User: How can a small protein grip a helical surface where exposed nonpolar patches lie among charged side chains of both signs? The target is the pentacotripeptide-repeat region of a PRORP domain-containing protein from Pentapetalae.

Target sequence: MLHSYRLCDSSPCVFDSVFKTFAHMKKFRDATDTFCRMKDYGFFPTIESCNAYMSSLLDLHRMNITLAFYREMRRHTILPNVYTLNMVMRAYSKLGKLEKALETFREMESMGFRPNTASYNTLIAGHCSKGLLSFAIKLKNSMERSGVQQDVVTSNMLIHGVCKEGKLHEANRVFIEMKAANVTPNIEGKTKNTAYLVKELDKHNLVPNASTFSALFVDFDGAVQVLKEMFERSMAPNSSTLSEIYNGLCQCVKIQEANILCSEMEARDLMPASFGKSKARDLIFKS

Starting 90-residue minibinder: MTEELLERLDKAAERLFALKDDDEKTSFINSQYLRIDAYIDLMESDDDFSSSEIFKAFKKMSDEDKDAFIDELLDELEELLDKQEEKDKQ

Predicted structure:
Amino acid sequence: MLHSYRLCDSSPCVFDSVFKTFAHMKKFRDATDTFCRMKDYGFFPTIESCNAYMSSLLDLHRMNITLAFYREMRRHTILPNVYTLNMVMRAYSKLGKLEKALETFREMESMGFRPNTASYNTLIAGHCSKGLLSFAIKLKNSMERSGVQQDVVTSNMLIHGVCKEGKLHEANRVFIEMKAANVTPNIEGKTKNTAYLVKELDKHNLVPNASTFSALFVDFDGAVQVLKEMFERSMAPNSSTLSEIYNGLCQCVKIQEANILCSEMEARDLMPASFGKSKARDLIFKS
Amino acid sequence: MTEELLERLDKAAERLFALKDDDEKTSFINSQYLRIDAYIDLMESDDDFSSSEIFKAFKKMSDEDKDAFIDELLDELEELLDKQEEKDKQ
């Protein structure tokens, strides 16, 4: 290839196209050889080809190579874009070098780029994996203040981190804030987030208290579905909590939901002692 | 054996990223690091597809010759790092 290039007086764009093609095919060894030969001849790849190569390296979990190549990009004055910088941040985050990831994030801003959802999610994921939950939450709040749209990935990372640390009130707050930000505009997205929350609560043996349920269910269409899934997983709240939830539903004139809750409690022998047989019967038949 | 070579390469990467100067010698070291990684990965791969004559030639070598070749490249890389680290102390 390189020998043929010399014999045919090929331009640097032929080398670049070959390099980019190898990167797209995930033939990173051939891409690396092509790059080293380009550098030996005084050529450097285009930004598009650099990004393709870096993306291939990240897919192969080659974080140190990605960073070594990025150093060469900067030395040859190839200006990175948001996609480039997100890949660098991902490499630093995966290596546990969170300070360097934050420096790259600030570099993005200083260059006049606006960090996007992927930029914030990369930092949040790295901090959650290191148990730095309070800083991850600060990053989420910064994301909101900057008007950057959160997605399901943002919420799931934070919910997992909060549940792992046993901070159920924080998990509920994250879920409510996500709903308010319209992160999941369709029914499938809402159902998926609810199921994920219940799965994480079960995984960490957490049971919400009444204040958490009240906050969760005031504005949440899936409140009854959450309770059903918790009952199926033997995660039933205590009698006092169930009574408070039931009374809250009744006070909010959510009689259908109160009746469904009552039916689920009766079916599982979870009726609070304060609920008489006739009270439960009255609610069921009035619906 | 390949695991030992990868460990040497990872240690070299840490030394490379700690260098303070970003001059032509550091850039050469970066390029050599990339090349060595590609050879080690080729050694592990059963895939013999390559358009590179150098990689085709390497793949045909005996396992002993491959190891010796990579050891020599790593020795050279480590020597370059030694010199550059000494320069950083000045």

Expert: It has to cover the nonpolar patches while giving partners to any polar groups it shields from water. All structures and outcomes here come from comparing computed models, not from measurement. Each round makes one change to the reference, meaning the best binder so far.

User: Binder I54, in helix 3, only grazes target R37. Is the I54D variant likely to gain or lose affinity?

Expert: It is predicted to gain affinity, and it becomes the reference. D54 forms a salt bridge with target R37, and binder E14 gains another with target K97. A carboxylate probably suits the neighboring arginine better than a hydrocarbon does.

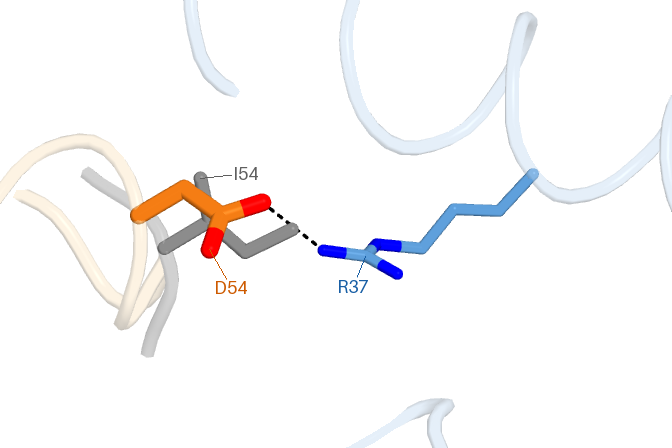
I54D beside target R37, with the old side chain gray, the new one orange and target residues blue. Throughout, dashed lines are the polar contacts of just the one model drawn; only those that persist from model to model count as bonds in the text.

User: Binder D37, in helix 2, forms a salt bridge with target R62 and rests against I65. What happens to predicted affinity with D37Y?

Expert: Predicted affinity falls, so D37 stays. The tyrosine lies against target F28, R62 and I65, but the added packing apparently cannot replace the charge pairing.

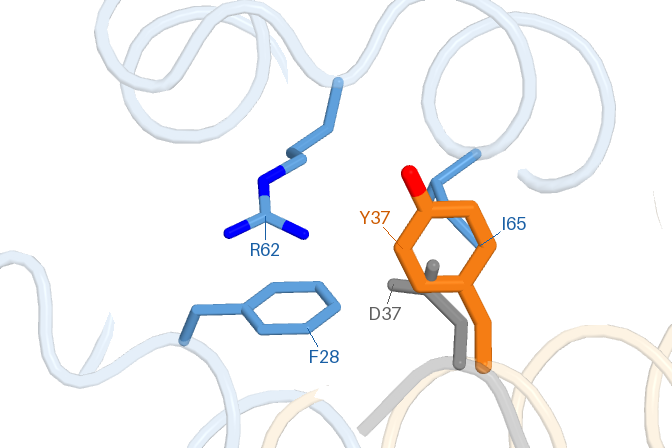
D37Y with target F28, R62 and I65.

User: Binder S27, in helix 2, hydrogen-bonds to target K39 and E72 and touches R75. Does S27T improve binding, or is it a liability?

Expert: It is predicted to be a severe liability and is dropped. The variant has no reliably modelled placement on the target, so contacts cannot explain the result. Threonine keeps the hydroxyl, but its extra methyl may crowd the site.

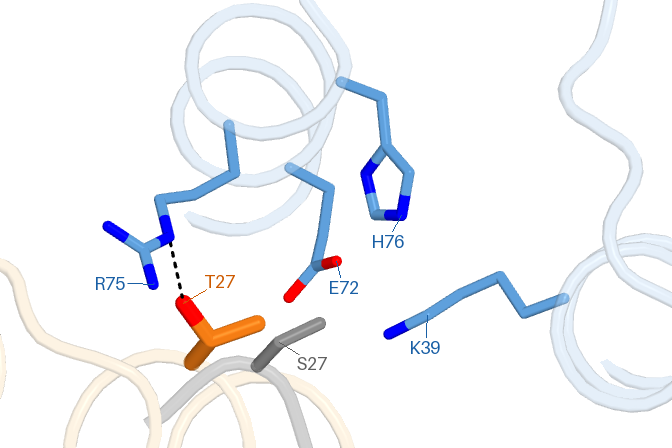
S27T with target K39, E72, R75 and H76.

User: Binder F49, in a loop, brushes target K27 and D30. Would F49D gain or lose affinity?

Expert: A gain is expected, and F49D joins I54D in the reference. D49 pairs with target K27, plausibly a better use of this polar spot than a loosely engaged ring. Nearby, binder S51 replaces S50 in hydrogen bonding to target D30.

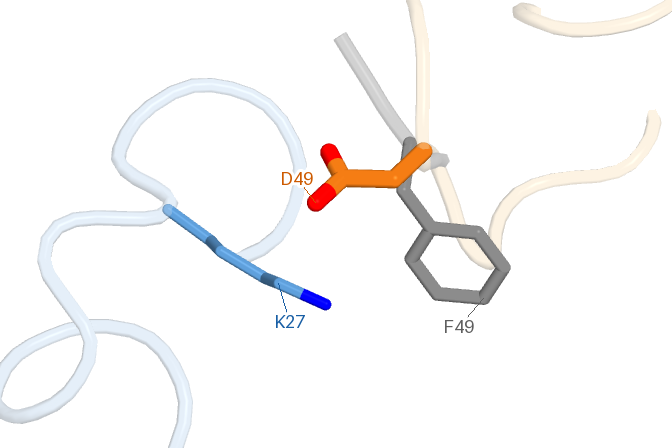
F49D with target K27.

User: Binder N30, in helix 2, lies against target E72 and hydrogen-bonds to it. How does predicted affinity respond to N30E?

Expert: Predicted affinity drops, and N30 is kept. E30 makes salt bridges with target R71 and R75 but brings its negative charge close to E72, while binder L19 and D22 lose their bonds to target R71. Repulsion and those losses probably outweigh the new pairs.

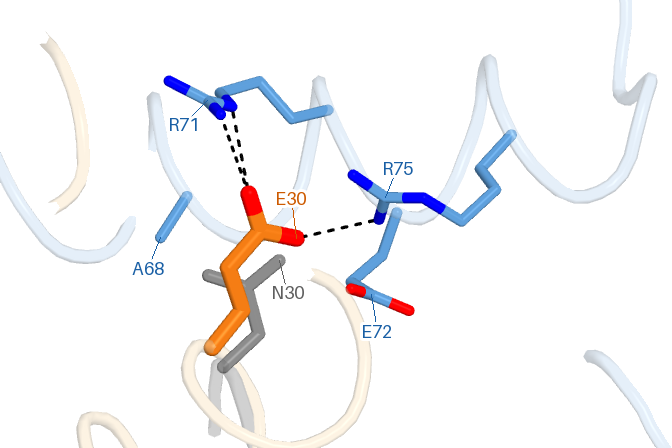
N30E with target A68, R71, E72 and R75.

User: Back at binder S27, with its hydrogen bonds to target K39 and E72, does S27W help or hurt binding?

Expert: It hurts predicted binding badly, so serine remains. Tryptophan leans on target R71 and R75 but makes none of the serine's hydrogen bonds. The large ring seems a poor fit for this polar network.

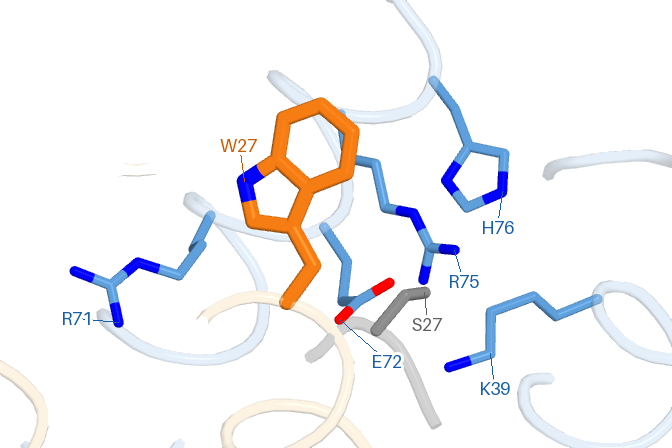
S27W with target K39, R71, E72, R75 and H76.

User: Binder R35, in helix 2, touches target C36 and forms a salt bridge with D40. Is R35E likely to gain or lose affinity?

Expert: It is expected to lose a great deal, and R35 stays. No dependable binding arrangement emerges, so the new contacts are unknown. Reversing the charge plausibly turns attraction to target D40 into repulsion.

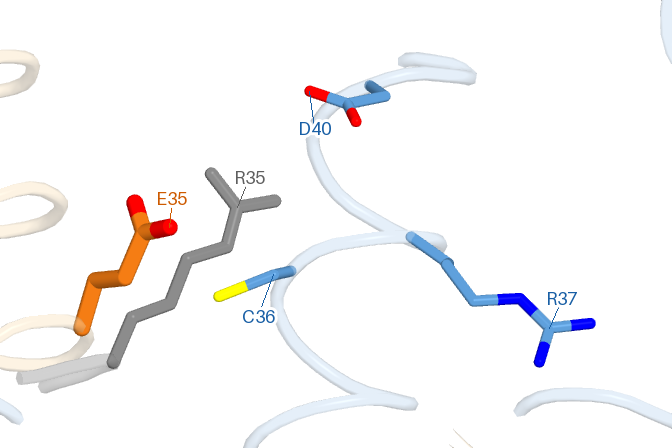
R35E with target C36, R37 and D40.

User: Binder L16, in helix 1, makes a backbone hydrogen bond to target R71. What does L16Y do to predicted affinity?

Expert: Predicted affinity rises sharply, and L16Y is carried forward. Y16 keeps the backbone bond and settles against target A68 and R71, probably covering surface that leucine leaves unused. Other shifts may contribute: binder N30 trades its hydrogen bond to target E72 for bonds to K39 and the A68 backbone, and binder D47 pairs with target R29.

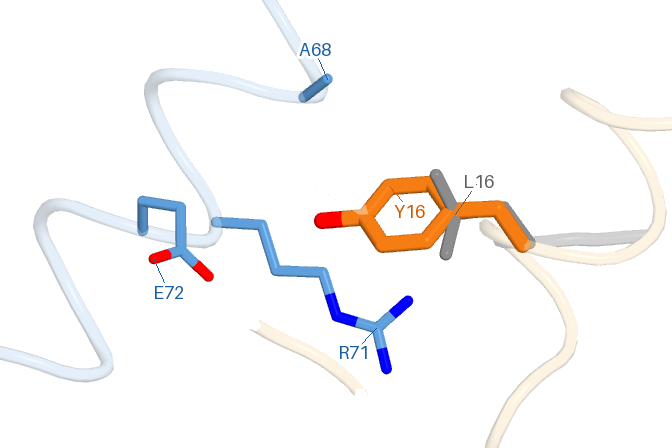
L16Y with target A68, R71 and E72.

User: Binder S50, in a loop, has only marginal contact with target R29 and D30. Is S50T an improvement or a liability?

Expert: Neither; predicted binding is about the same, and the reference keeps S50. T50 hydrogen-bonds to target D30 while binder S52 loses its backbone bond to that residue, which looks like an even trade.

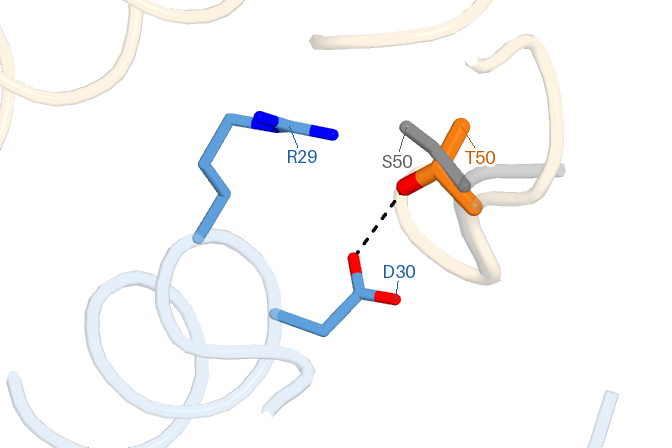
S50T with target R29 and D30.

User: Binder F55, in helix 3, rests on target R29 and D33. How does predicted affinity move with F55R?

Expert: Predicted affinity falls, so F55 stays. R55 forms a salt bridge with target D33, but the ring's packing disappears, as does that of binder D41 on target R29 and binder S51 on target F22. Close packing seems worth more here than another charge pair.

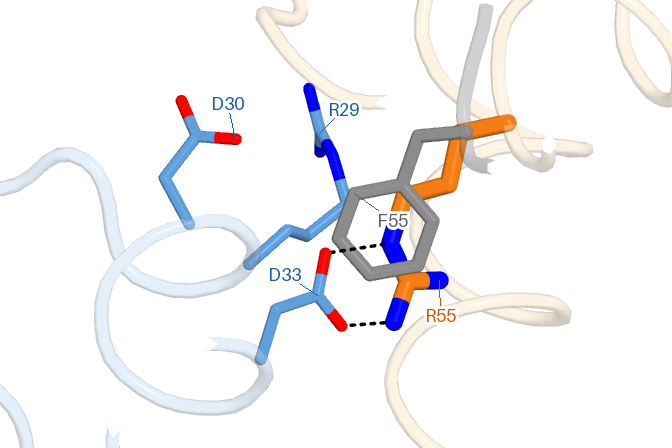
F55R with target R29, D30 and D33.

User: Binder F17, in helix 1, sits against target N64, L67 and A68. Does F17M improve binding or impair it?

Expert: It greatly impairs modelled binding and is set aside. Methionine still reaches target L67 and A68 and adds a backbone bond to R71, but loses N64. A flexible chain probably fills this patch less well than a broad, rigid ring.

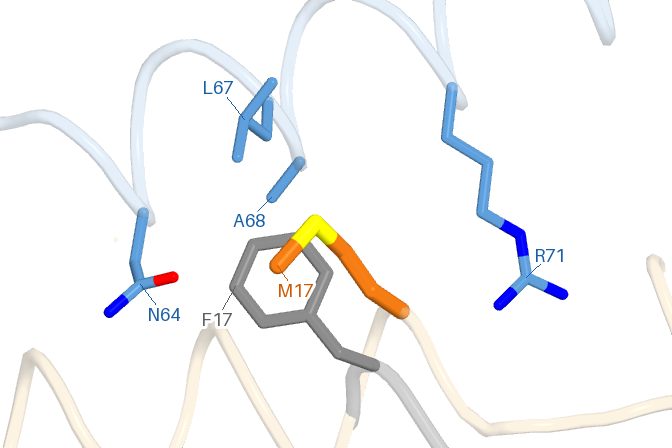
F17M with target N64, L67, A68 and R71.

User: In this reference, binder S27 still bonds to target K39 and E72. Would S27L gain or lose affinity?

Expert: A large loss is predicted, leaving the reference as it is. Leucine retains the backbone bond to target K39 and contact with R75, but not the side-chain hydrogen bonds. Together with the threonine and tryptophan rounds, this suggests the position needs both small size and a hydroxyl.

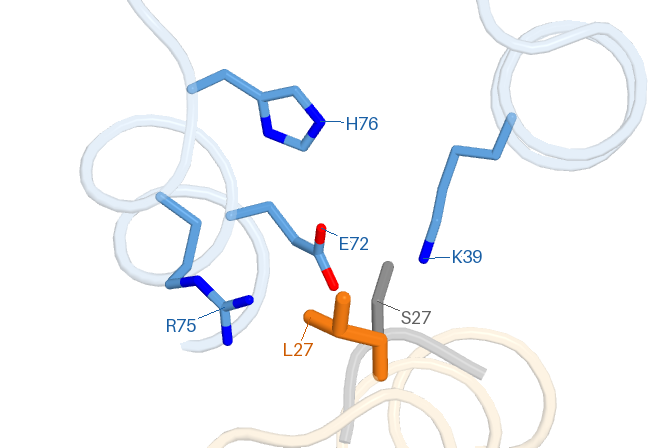
S27L with target K39, E72, R75 and H76.

User: Binder N30 now hydrogen-bonds to target K39 and the A68 backbone, and touches E72. What is the predicted effect of N30L?

Expert: Predicted affinity falls steeply, and the change is dropped. Leucine contacts target A68 and E72, but both hydrogen bonds vanish. It is close to asparagine in size, so the missing polar amide is the likely cause.

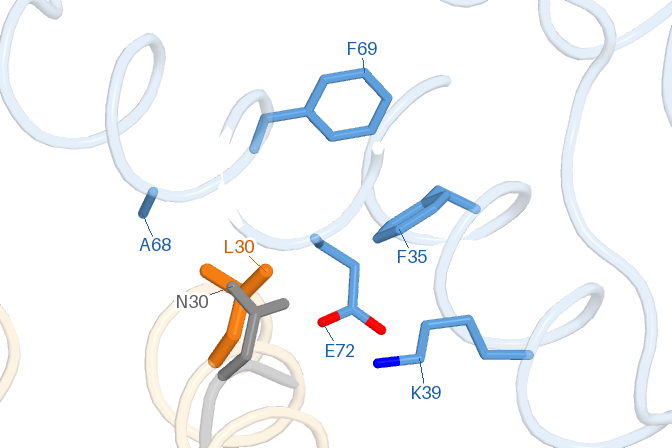
N30L with target F35, K39, A68, F69 and E72.

User: Starting from those same asparagine contacts, is N30R a help or a liability?

Expert: It is a major liability for predicted binding, so N30 remains. Arginine touches target A68 and R71 and pairs with E72, but sits near the positive R75. Binder Y16 and L19 also lose their backbone bonds to target R71. Like glutamate, it may be too long and too charged for this spot.

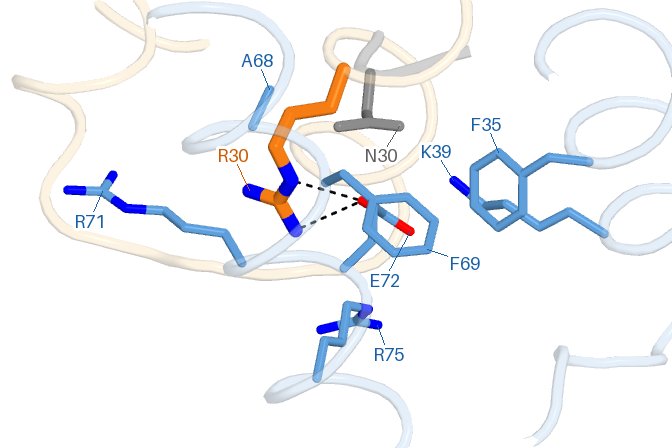
N30R with target F35, K39, A68, F69, R71, E72 and R75.

User: In the current reference, binder D49 only skims target K27 and D30. Is D49E likely to gain or lose affinity?

Expert: Likely neither; predicted affinity holds, and D49 stays. E49 hardly reaches target D30. Neither acid forms a salt bridge with target K27 in these models, which may be why the extra length matters little.

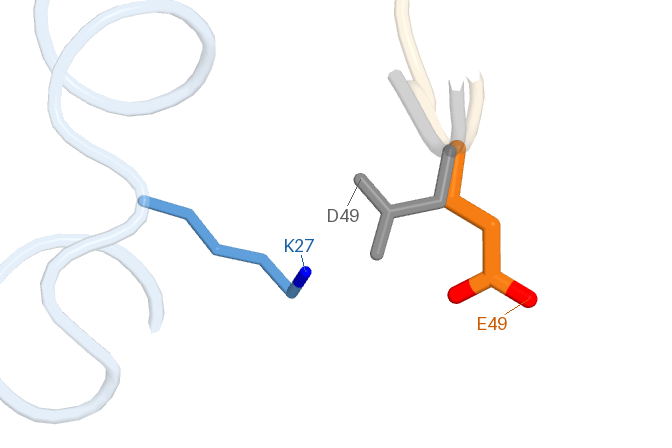
D49E with target K27.

User: Binder Y16 lies against target A68 and R71, with a backbone bond to the latter. What happens to predicted affinity with Y16P?

Expert: Predicted affinity plunges, so Y16 is kept. Proline makes no consistent target contact, and neighboring binder F17 loses its hold on target N64, L67 and A68. With a constrained backbone and no amide hydrogen, proline probably distorts helix 1.

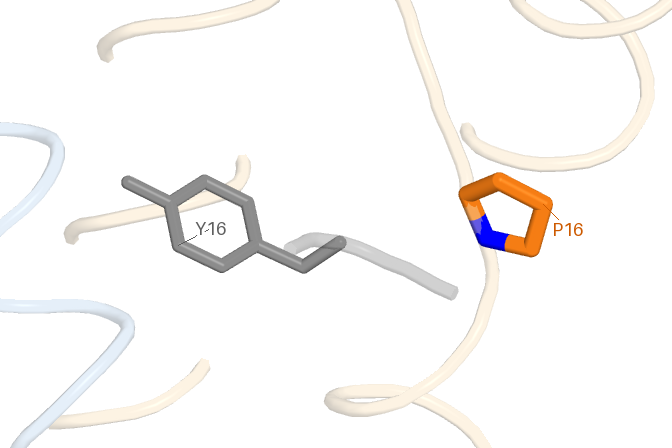
Y16P, with the old binder laid onto the new pose and no target residue close enough to be drawn.

User: Which design ranks best overall?

Expert: The one carrying L16Y, F49D and I54D. Its predicted binding is far better than that of the starting design, and its interface is modelled with confidence.

Its sequence: MTEELLERLDKAAERYFALKDDDEKTSFINSQYLRIDAYIDLMESDDDDSSSEDFKAFKKMSDEDKDAFIDELLDELEELLDKQEEKDKQ

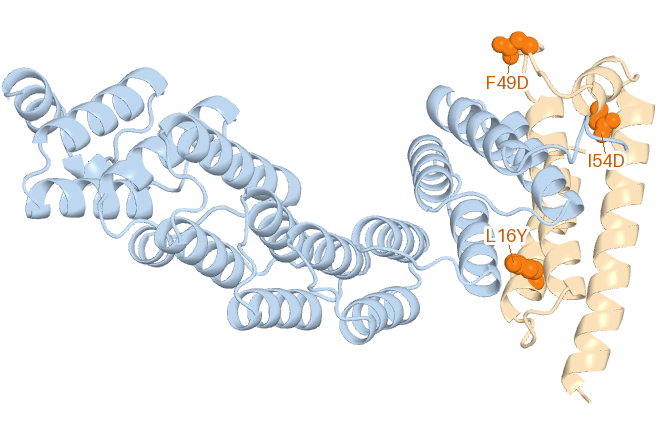
The whole final complex, with the target pale blue, the binder pale orange and side chains that differ from the start as orange spheres.

User: What does this target want from a binder?

Expert: The predictions favor aromatic rings at binder positions 16 and 17, covering the target patch around A68, and at 55, against target R29 and D33. Near target K39 and E72, they favor compact hydrogen-bonding side chains: serine at binder position 27 and asparagine at 30.

They also favor complementary charges, with binder R35 facing target D40, binder D37 facing target R62 and binder D54 facing target R37. Binder Y33, L34 and D41 add modelled contacts along helix 2, though no round tests them. The binder's loop is more tolerant, accepting either acid at 49 and serine or threonine at 50.

In the binder, the predictions argue against extra bulk at 27, charged or nonpolar replacements at 30, charge reversal at 35 and proline at 16. They also discourage giving up the rings at 17 and 55 or the acid at 37, even when the replacement makes a new contact of its own.